# Mutating a nanobody against a sensor histidine kinase

The target is a sensor histidine kinase from Eubacteriales.

Target sequence: MQPLYKEAVRLSKLLRFYVEDLLNTGISDGYNMEIEIAPDAENAVLECDARLISRAVNNLVQNSIKHNPQGCEICISLAVSKNQLILAVTDNGTGLSAEKLQELEEKPHYMESTDERLDLRHGLGLLIVGQVAATHNGDFKLSNAFPQGCEATLIFPYILDKQANFADL

Starting nanobody, numbered sequentially: QVQLQESGGGLVQAGGSLRLSCAASGFTIRNRSMGWYRQAPGKEREFVAWIWGGGTTLYADSVKGRFTISRDNAKNTVYLQMNSLKPEDTAVYYCARENPAGGSGALYWGQGTQVTVSS

Co-folded model of the target and the binder:
Amino acid sequence: MQPLYKEAVRLSKLLRFYVEDLLNTGISDGYNMEIEIAPDAENAVLECDARLISRAVNNLVQNSIKHNPQGCEICISLAVSKNQLILAVTDNGTGLSAEKLQELEEKPHYMESTDERLDLRHGLGLLIVGQVAATHNGDFKLSNAFPQGCEATLIFPYILDKQANFADL
Amino acid sequence: QVQLQESGGGLVQAGGSLRLSCAASGFTIRNRSMGWYRQAPGKEREFVAWIWGGGTTLYADSVKGRFTISRDNAKNTVYLQMNSLKPEDTAVYYCARENPAGGSGALYWGQGTQVTVSS
């Protein structure tokens, strides 16, 4: 069993710190990083292990870079919708092929696939992201982004009204 | 609150040009993805052009080579330069911005500006 150190974490601050740290240490030429926090998600608090969430986000960002060697635009977003906290990493790269999309629809356990993005030899991969989501009672899904690219989404159960009441105290 | 106001539409003869503007208020367009859609009478709203925060652009095949999307951060305005206009470009043109609260592909919309291209 993985040792979890869950605490109340304001995800907007965690994500901004991650992006600032990434930009300060340098991102390769040809890549642009943005962050978008929806107003309703600005004060959102998740019971989570901040180190594992940050590692999952970094794995997603590095996956976008690895699969788009020509460069791409990358956006990290946080929003609240339908009692869910939605953390997404999107790029405007080539996205998933039609064959891969069909595979994901037919085999919802895509983490068992021999896809390049699941290459465990590099110590980074979507398997770790899925495990972090699962241990936080969340879901992880991968799909094509609109109008172009790939979207990786971490979805957590979330009740906005309870968090807002504590913030007002 | 997010507001998008389009302008610059009108009547133009085929082969002519128009420049649409989208003035944004309630947020800054700097480093933010923005785009244009259009809707002809009796048809579904369709994608026209998109510009990402870093400056990358994408166009629908039907307008590629004729339309150019750009931004002016100082004026908080996105533009659509439309050249070599055709009657089939007749539509209401809408400025759009991502709405992350609505899920993937959700958008905030402007009120639209009419473009009519006469043959």

All structures and effects on binding here are computed predictions, with no experiment behind them.

## Round 1: S33→Q and L58→K

How do S33→Q and L58→K affect the bound state?

Result: It is predicted to be destabilised, so the parent sequence stays. In the binder, S33 in CDR1 has no steady partner, while L58 in CDR2 rests on target P147. The variant cannot be placed reliably, leaving the cause unclear.

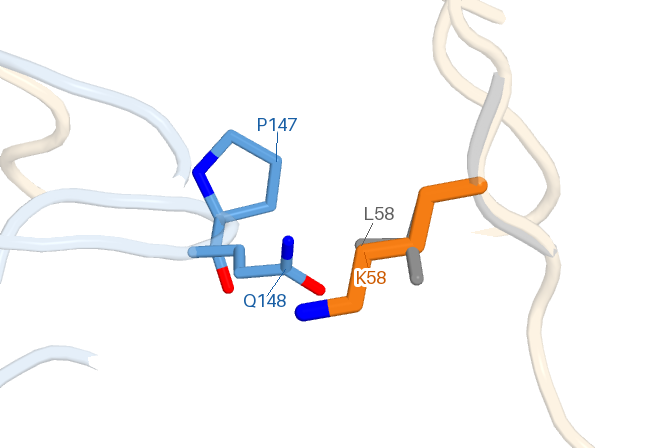
L58→K overlaid on the parent pose near target P147 and Q148, with the old side chain gray, the new one orange and target residues blue. Here and below, any dashes link polar atoms that lie close in one sampled model; the description keeps to bonds found in a majority of the models.

## Round 2: R32→K and P100→T

Is binding lost with R32→K and P100→T?

Result: Yes, predicted binding declines, and neither is kept. Binder R32 in CDR1 forms a salt bridge with target E36, which P100 in CDR3 also touches. The new pose is uncertain, but lysine's shorter reach or the loss of proline's rigidity may loosen this arrangement.

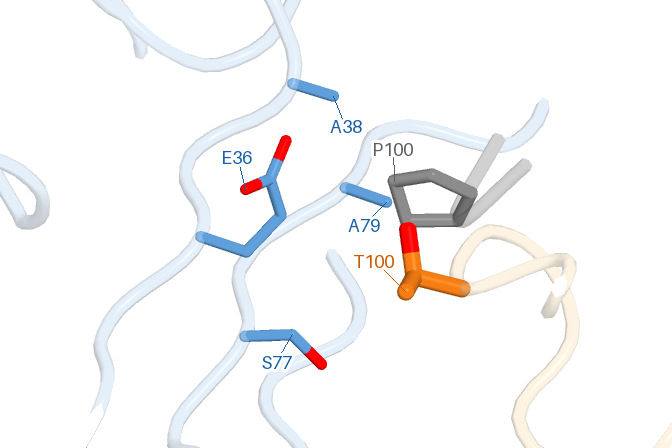
P100→T beside target E36, A38, S77 and A79.

## Round 3: T56→N and S104→T

True or false: with T56→N and S104→T, the nanobody no longer binds as well as the parent sequence?

Result: True, it is expected to bind less well, and both are dropped. Binder T56 in CDR2 hydrogen-bonds to target E73, and S104 in CDR3 to target E151. No dependable pose emerges, though replacing one hydroxyl and crowding the other could disturb these bonds.

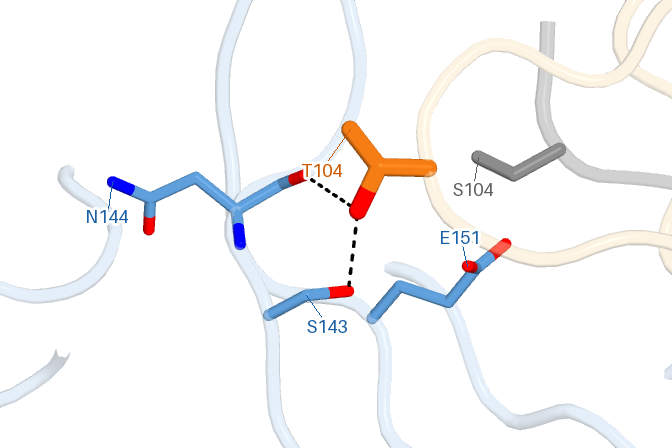
S104→T beside target S143, N144 and E151.

## Round 4: R32→K and G55→Q

Is the R32→K, G55→Q variant going to bind worse?

Result: Yes, worse by prediction, so the parent sequence stands. The mutations alter the arginine paired with target E36 and a CDR2 glycine whose backbone bonds to target E73. With the new contacts unresolved, either could be responsible.

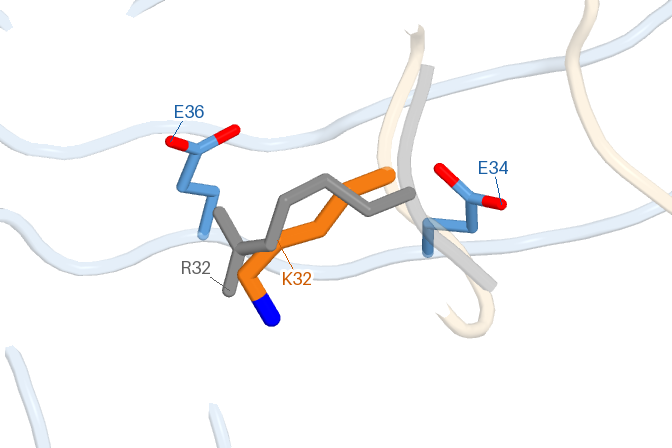
R32→K overlaid on the parent pose near target E34 and E36.

## Round 5: G54→N and P100→Y

What do G54→N and P100→Y do to the bound state?

Result: The modelled complex is destabilised, and neither is retained. Binder G54 in CDR2 makes a backbone hydrogen bond to target E73, and binder P100 lies against target E36. Larger residues may distort these loops, although the variant's placement is uncertain.

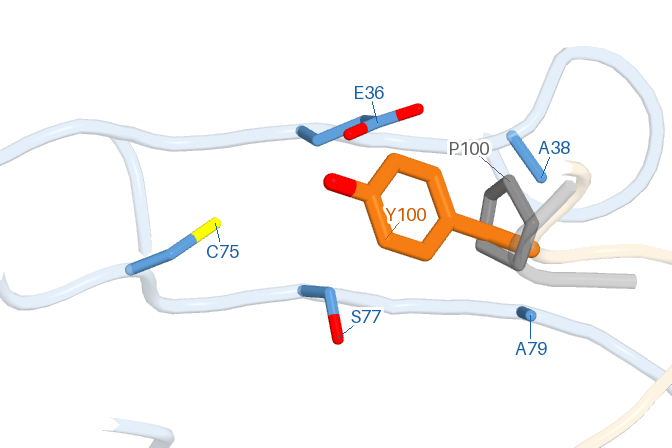
P100→Y overlaid on the parent pose near target E36, A38, C75, S77 and A79.

## Round 6: G55→H and A101→L

Does binding suffer with G55→H and A101→L?

Result: Yes, computed binding declines, and the pair is discarded. Both original residues hydrogen-bond through their backbones, G55 to target E73 and CDR3's A101 to target S81. Extra bulk may hinder that close approach, but no reliable pose confirms it.

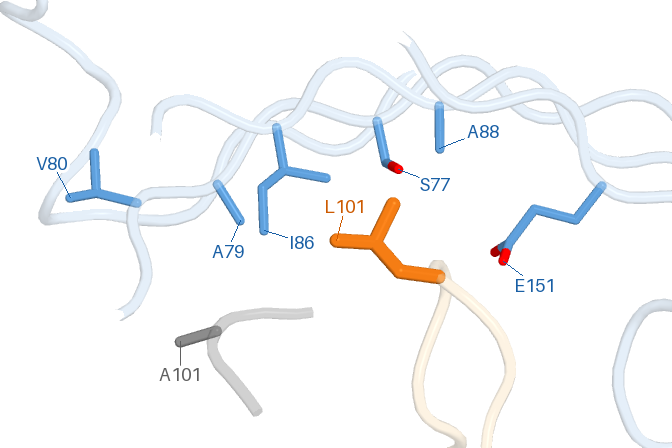
A101→L overlaid on the parent pose near target S77, A79, V80, I86, A88 and E151.

## Round 7: E98→Y and A101→Q

True or false: E98→Y and A101→Q weaken binding relative to the parent sequence?

Result: True, as modelled, so neither stays. Binder E98 in CDR3 has no steady contact to lose, whereas A101 has its backbone bond to target S81. Enlarging A101 is again a possible cause, but it never changes alone and the new pose is unresolved.

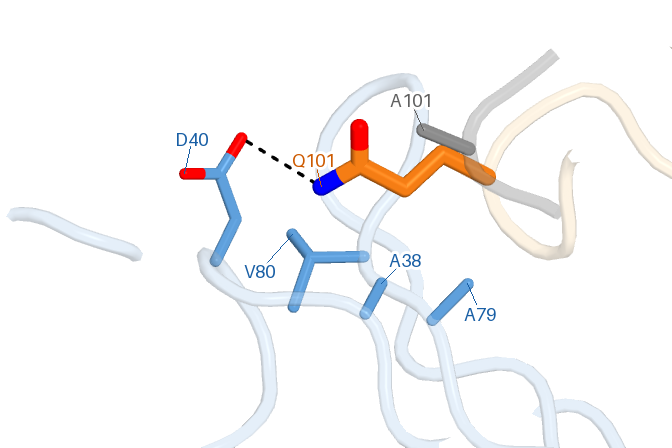
A101→Q beside target A38, D40, A79 and V80.

## Round 8: G53→N and L58→M

Will the G53→N, L58→M variant bind worse?

Result: Yes, it is predicted to, and the parent sequence remains. In CDR2, the G53 backbone bonds to target E34 and L58 contacts target P147. Methionine stays hydrophobic, so losing glycine's flexibility may matter more, though there is no trustworthy pose to check.

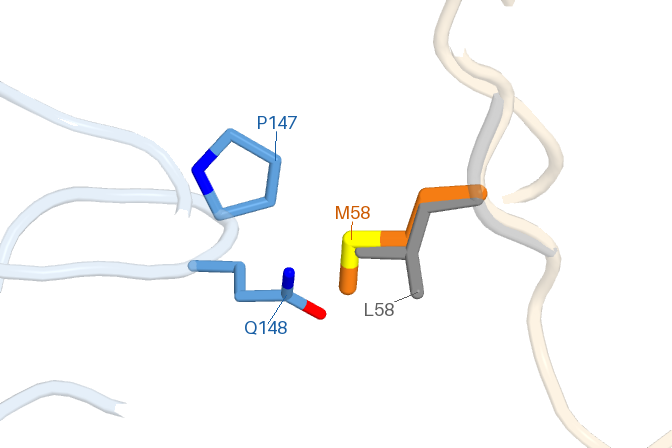
L58→M overlaid on the parent pose near target P147 and Q148.

## Round 9: G53→L and G55→R

How would you characterise the impact of G53→L and G55→R on the bound state?

Result: It is computed to be less stable, and both are rejected. These binder glycines offer backbone hydrogen bonds to target E34 and E73, respectively. Two large side chains may reshape the CDR2 turn, but where they would sit is uncertain.

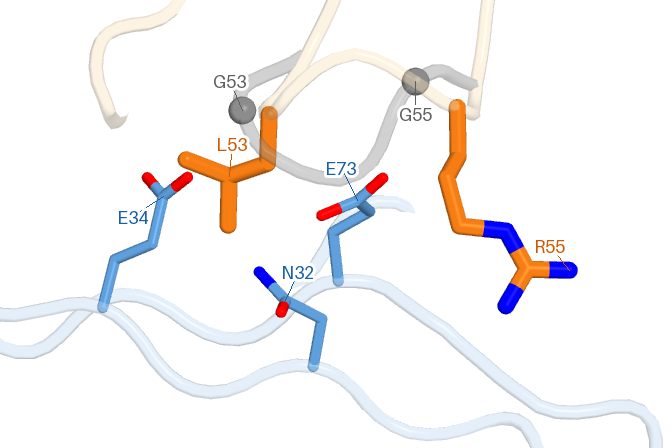
G53→L and G55→R overlaid on the parent pose near target N32, E34 and E73.

## Round 10: T56→S and L58→K

Is binding lost with T56→S and L58→K?

Result: No, predicted binding improves, and both enter the parent sequence. Binder S56 keeps a hydroxyl and preserves threonine's hydrogen bonds and packing with target E73. Binder K58 still lies on target P147, and now also contacts and hydrogen-bonds to target Q148.

Lysine's hydrocarbon stem and polar tip plausibly suit this proline and glutamine pair. Yet L58→K also appears in the unfavorable round 1, so its companion mutation evidently matters.

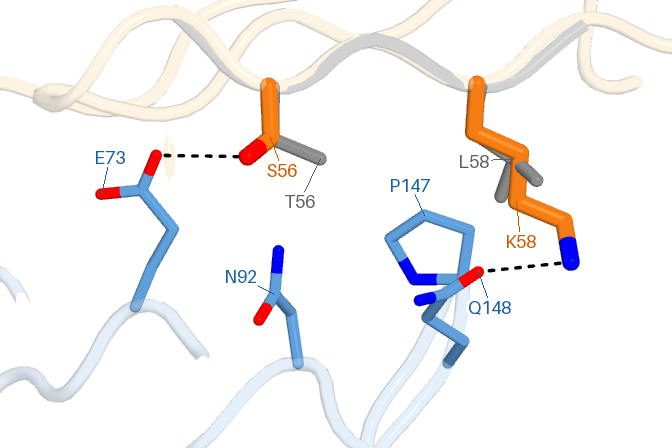
T56→S and L58→K beside target E73, N92, P147 and Q148.

## Round 11: E98→R and G105→R

True or false: with E98→R and G105→R, the nanobody binds less well than the parent sequence?

Result: False; it is expected to bind far better, and both are carried forward. Neither original CDR3 residue has a steady contact. Now R105 lies against target F146, while R98 grazes target E36, T90 and F146. Arginine's flat end suits an aromatic ring, and a positive charge may be welcome near acidic E36.

Elsewhere, binder N31 gains hydrogen bonds to target N32 and the M33 backbone. Binder S104 trades its hydrogen bond to target E151 for packing against target A145. The gain cannot be assigned to either mutation alone.

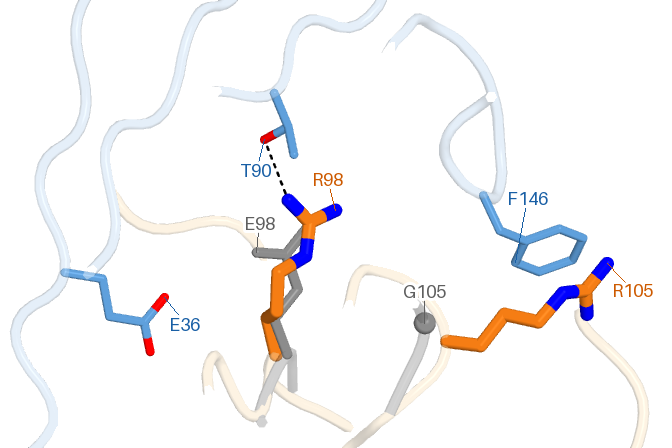
E98→R and G105→R beside target E36, T90 and F146.

## Round 12: G55→H and S56→R

Is the G55→H, S56→R variant going to bind worse?

Result: Yes, far worse in the prediction, so neither is adopted. Binder G55 and S56 both hydrogen-bond to target E73. Although arginine could complement that acid, the variant has no convincing pose, suggesting that fit matters more than charge here.

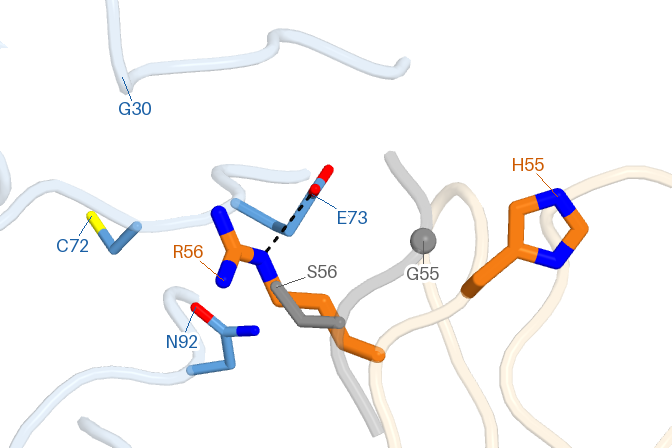
G55→H and S56→R beside target G30, C72, E73 and N92.

## Round 13: W52→Y and G103→Y

How does the bound state respond to W52→Y and G103→Y?

Result: It is predicted to be greatly destabilised, and the parent sequence is unchanged. Binder W52 in CDR2 spans target E73, N92, P147 and Q148, while G103 in CDR3 only brushes target E151. Tyrosine may cover too little at the first site or crowd the second; the uncertain pose cannot settle which.

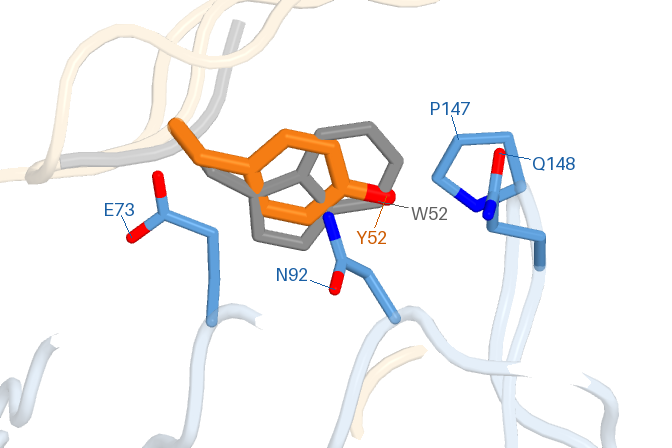
W52→Y beside target E73, N92, P147 and Q148.

## Round 14: R30→S and S33→Q

Does binding suffer with R30→S and S33→Q?

Result: No, modelled binding improves, and both CDR1 mutations join the parent sequence. Binder position 30 has no steady contact before or after. Binder S33 by now hydrogen-bonds to target E34, and Q33 exchanges that for light contact with target E34, C75 and T90.

The benefit may be indirect: neighbouring R32 gains a salt bridge to target E34, a hydrogen bond to the I35 backbone and packing against E36. Given round 1, any contribution from S33→Q may depend on context.

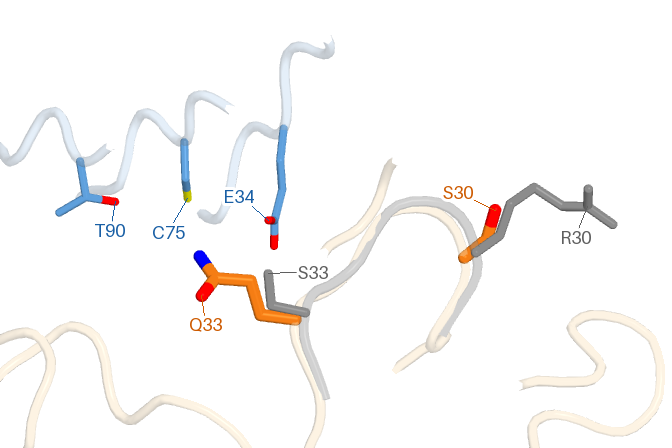
R30→S and S33→Q, shown with target E34, C75 and T90.

## Round 15: G53→R and G54→A

True or false: G53→R and G54→A leave binding weaker than in the parent sequence?

Result: True, computed binding is weaker, and neither is kept. Binder G53 now only skims target N32 and E73, whereas R53 rests on target E34 and makes a backbone bond to E73. Binder A54 keeps glycine's bond to target E73 and adds packing there and on target N32.

Binder R32 gains a salt bridge to target E36, but CDR1 loses its hydrogen bonds to target N32, M33 and I35. Those losses may outweigh the new contacts.

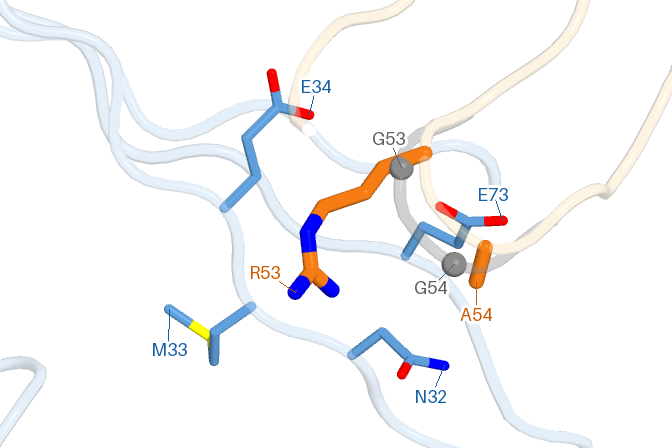
G53→R and G54→A beside target N32, M33, E34 and E73.

## What does this target want from a binder?

The best design comes from round 14 and is predicted to bind far better than the start. It carries R30→S, S33→Q, T56→S, L58→K, E98→R and G105→R.

Final sequence: QVQLQESGGGLVQAGGSLRLSCAASGFTISNRQMGWYRQAPGKEREFVAWIWGGGSTKYADSVKGRFTISRDNAKNTVYLQMNSLKPEDTAVYYCARRNPAGGSRALYWGQGTQVTVSS

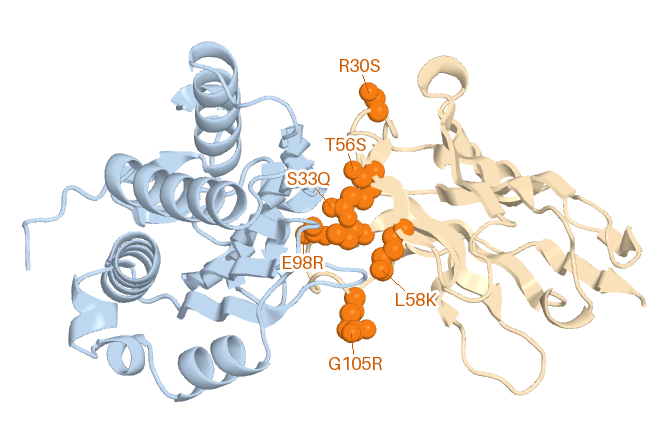
The final complex, with the target pale blue, the binder pale orange and side chains that differ from the start as orange spheres.

The predictions favor aromatic and long side chains around the target's F146–Q148 loop, supplied by binder Y37, F47, W50, W52, K58 and R105. They also favor arginines along the target's acidic strand: binder R32 pairs with E34 and binder R97 with E36, while binder R98 hydrogen-bonds to nearby target T90. Binder N31 adds polar bonds to target N32 and M33.

Target E73 appears best served by a compact CDR2 turn, with glycines at binder positions 53–55 and a small hydroxyl side chain at 56. In CDR3, P100 fits against target E36 and A79, and S104 against target A145 and F146.

Because every mutation is tested in a pair, the cautions are tentative. The predictions favor keeping binder W52, P100 and a small residue at 101, avoiding bulk in the CDR2 turn, and not trading CDR1's hydrogen bonds for extra contacts elsewhere.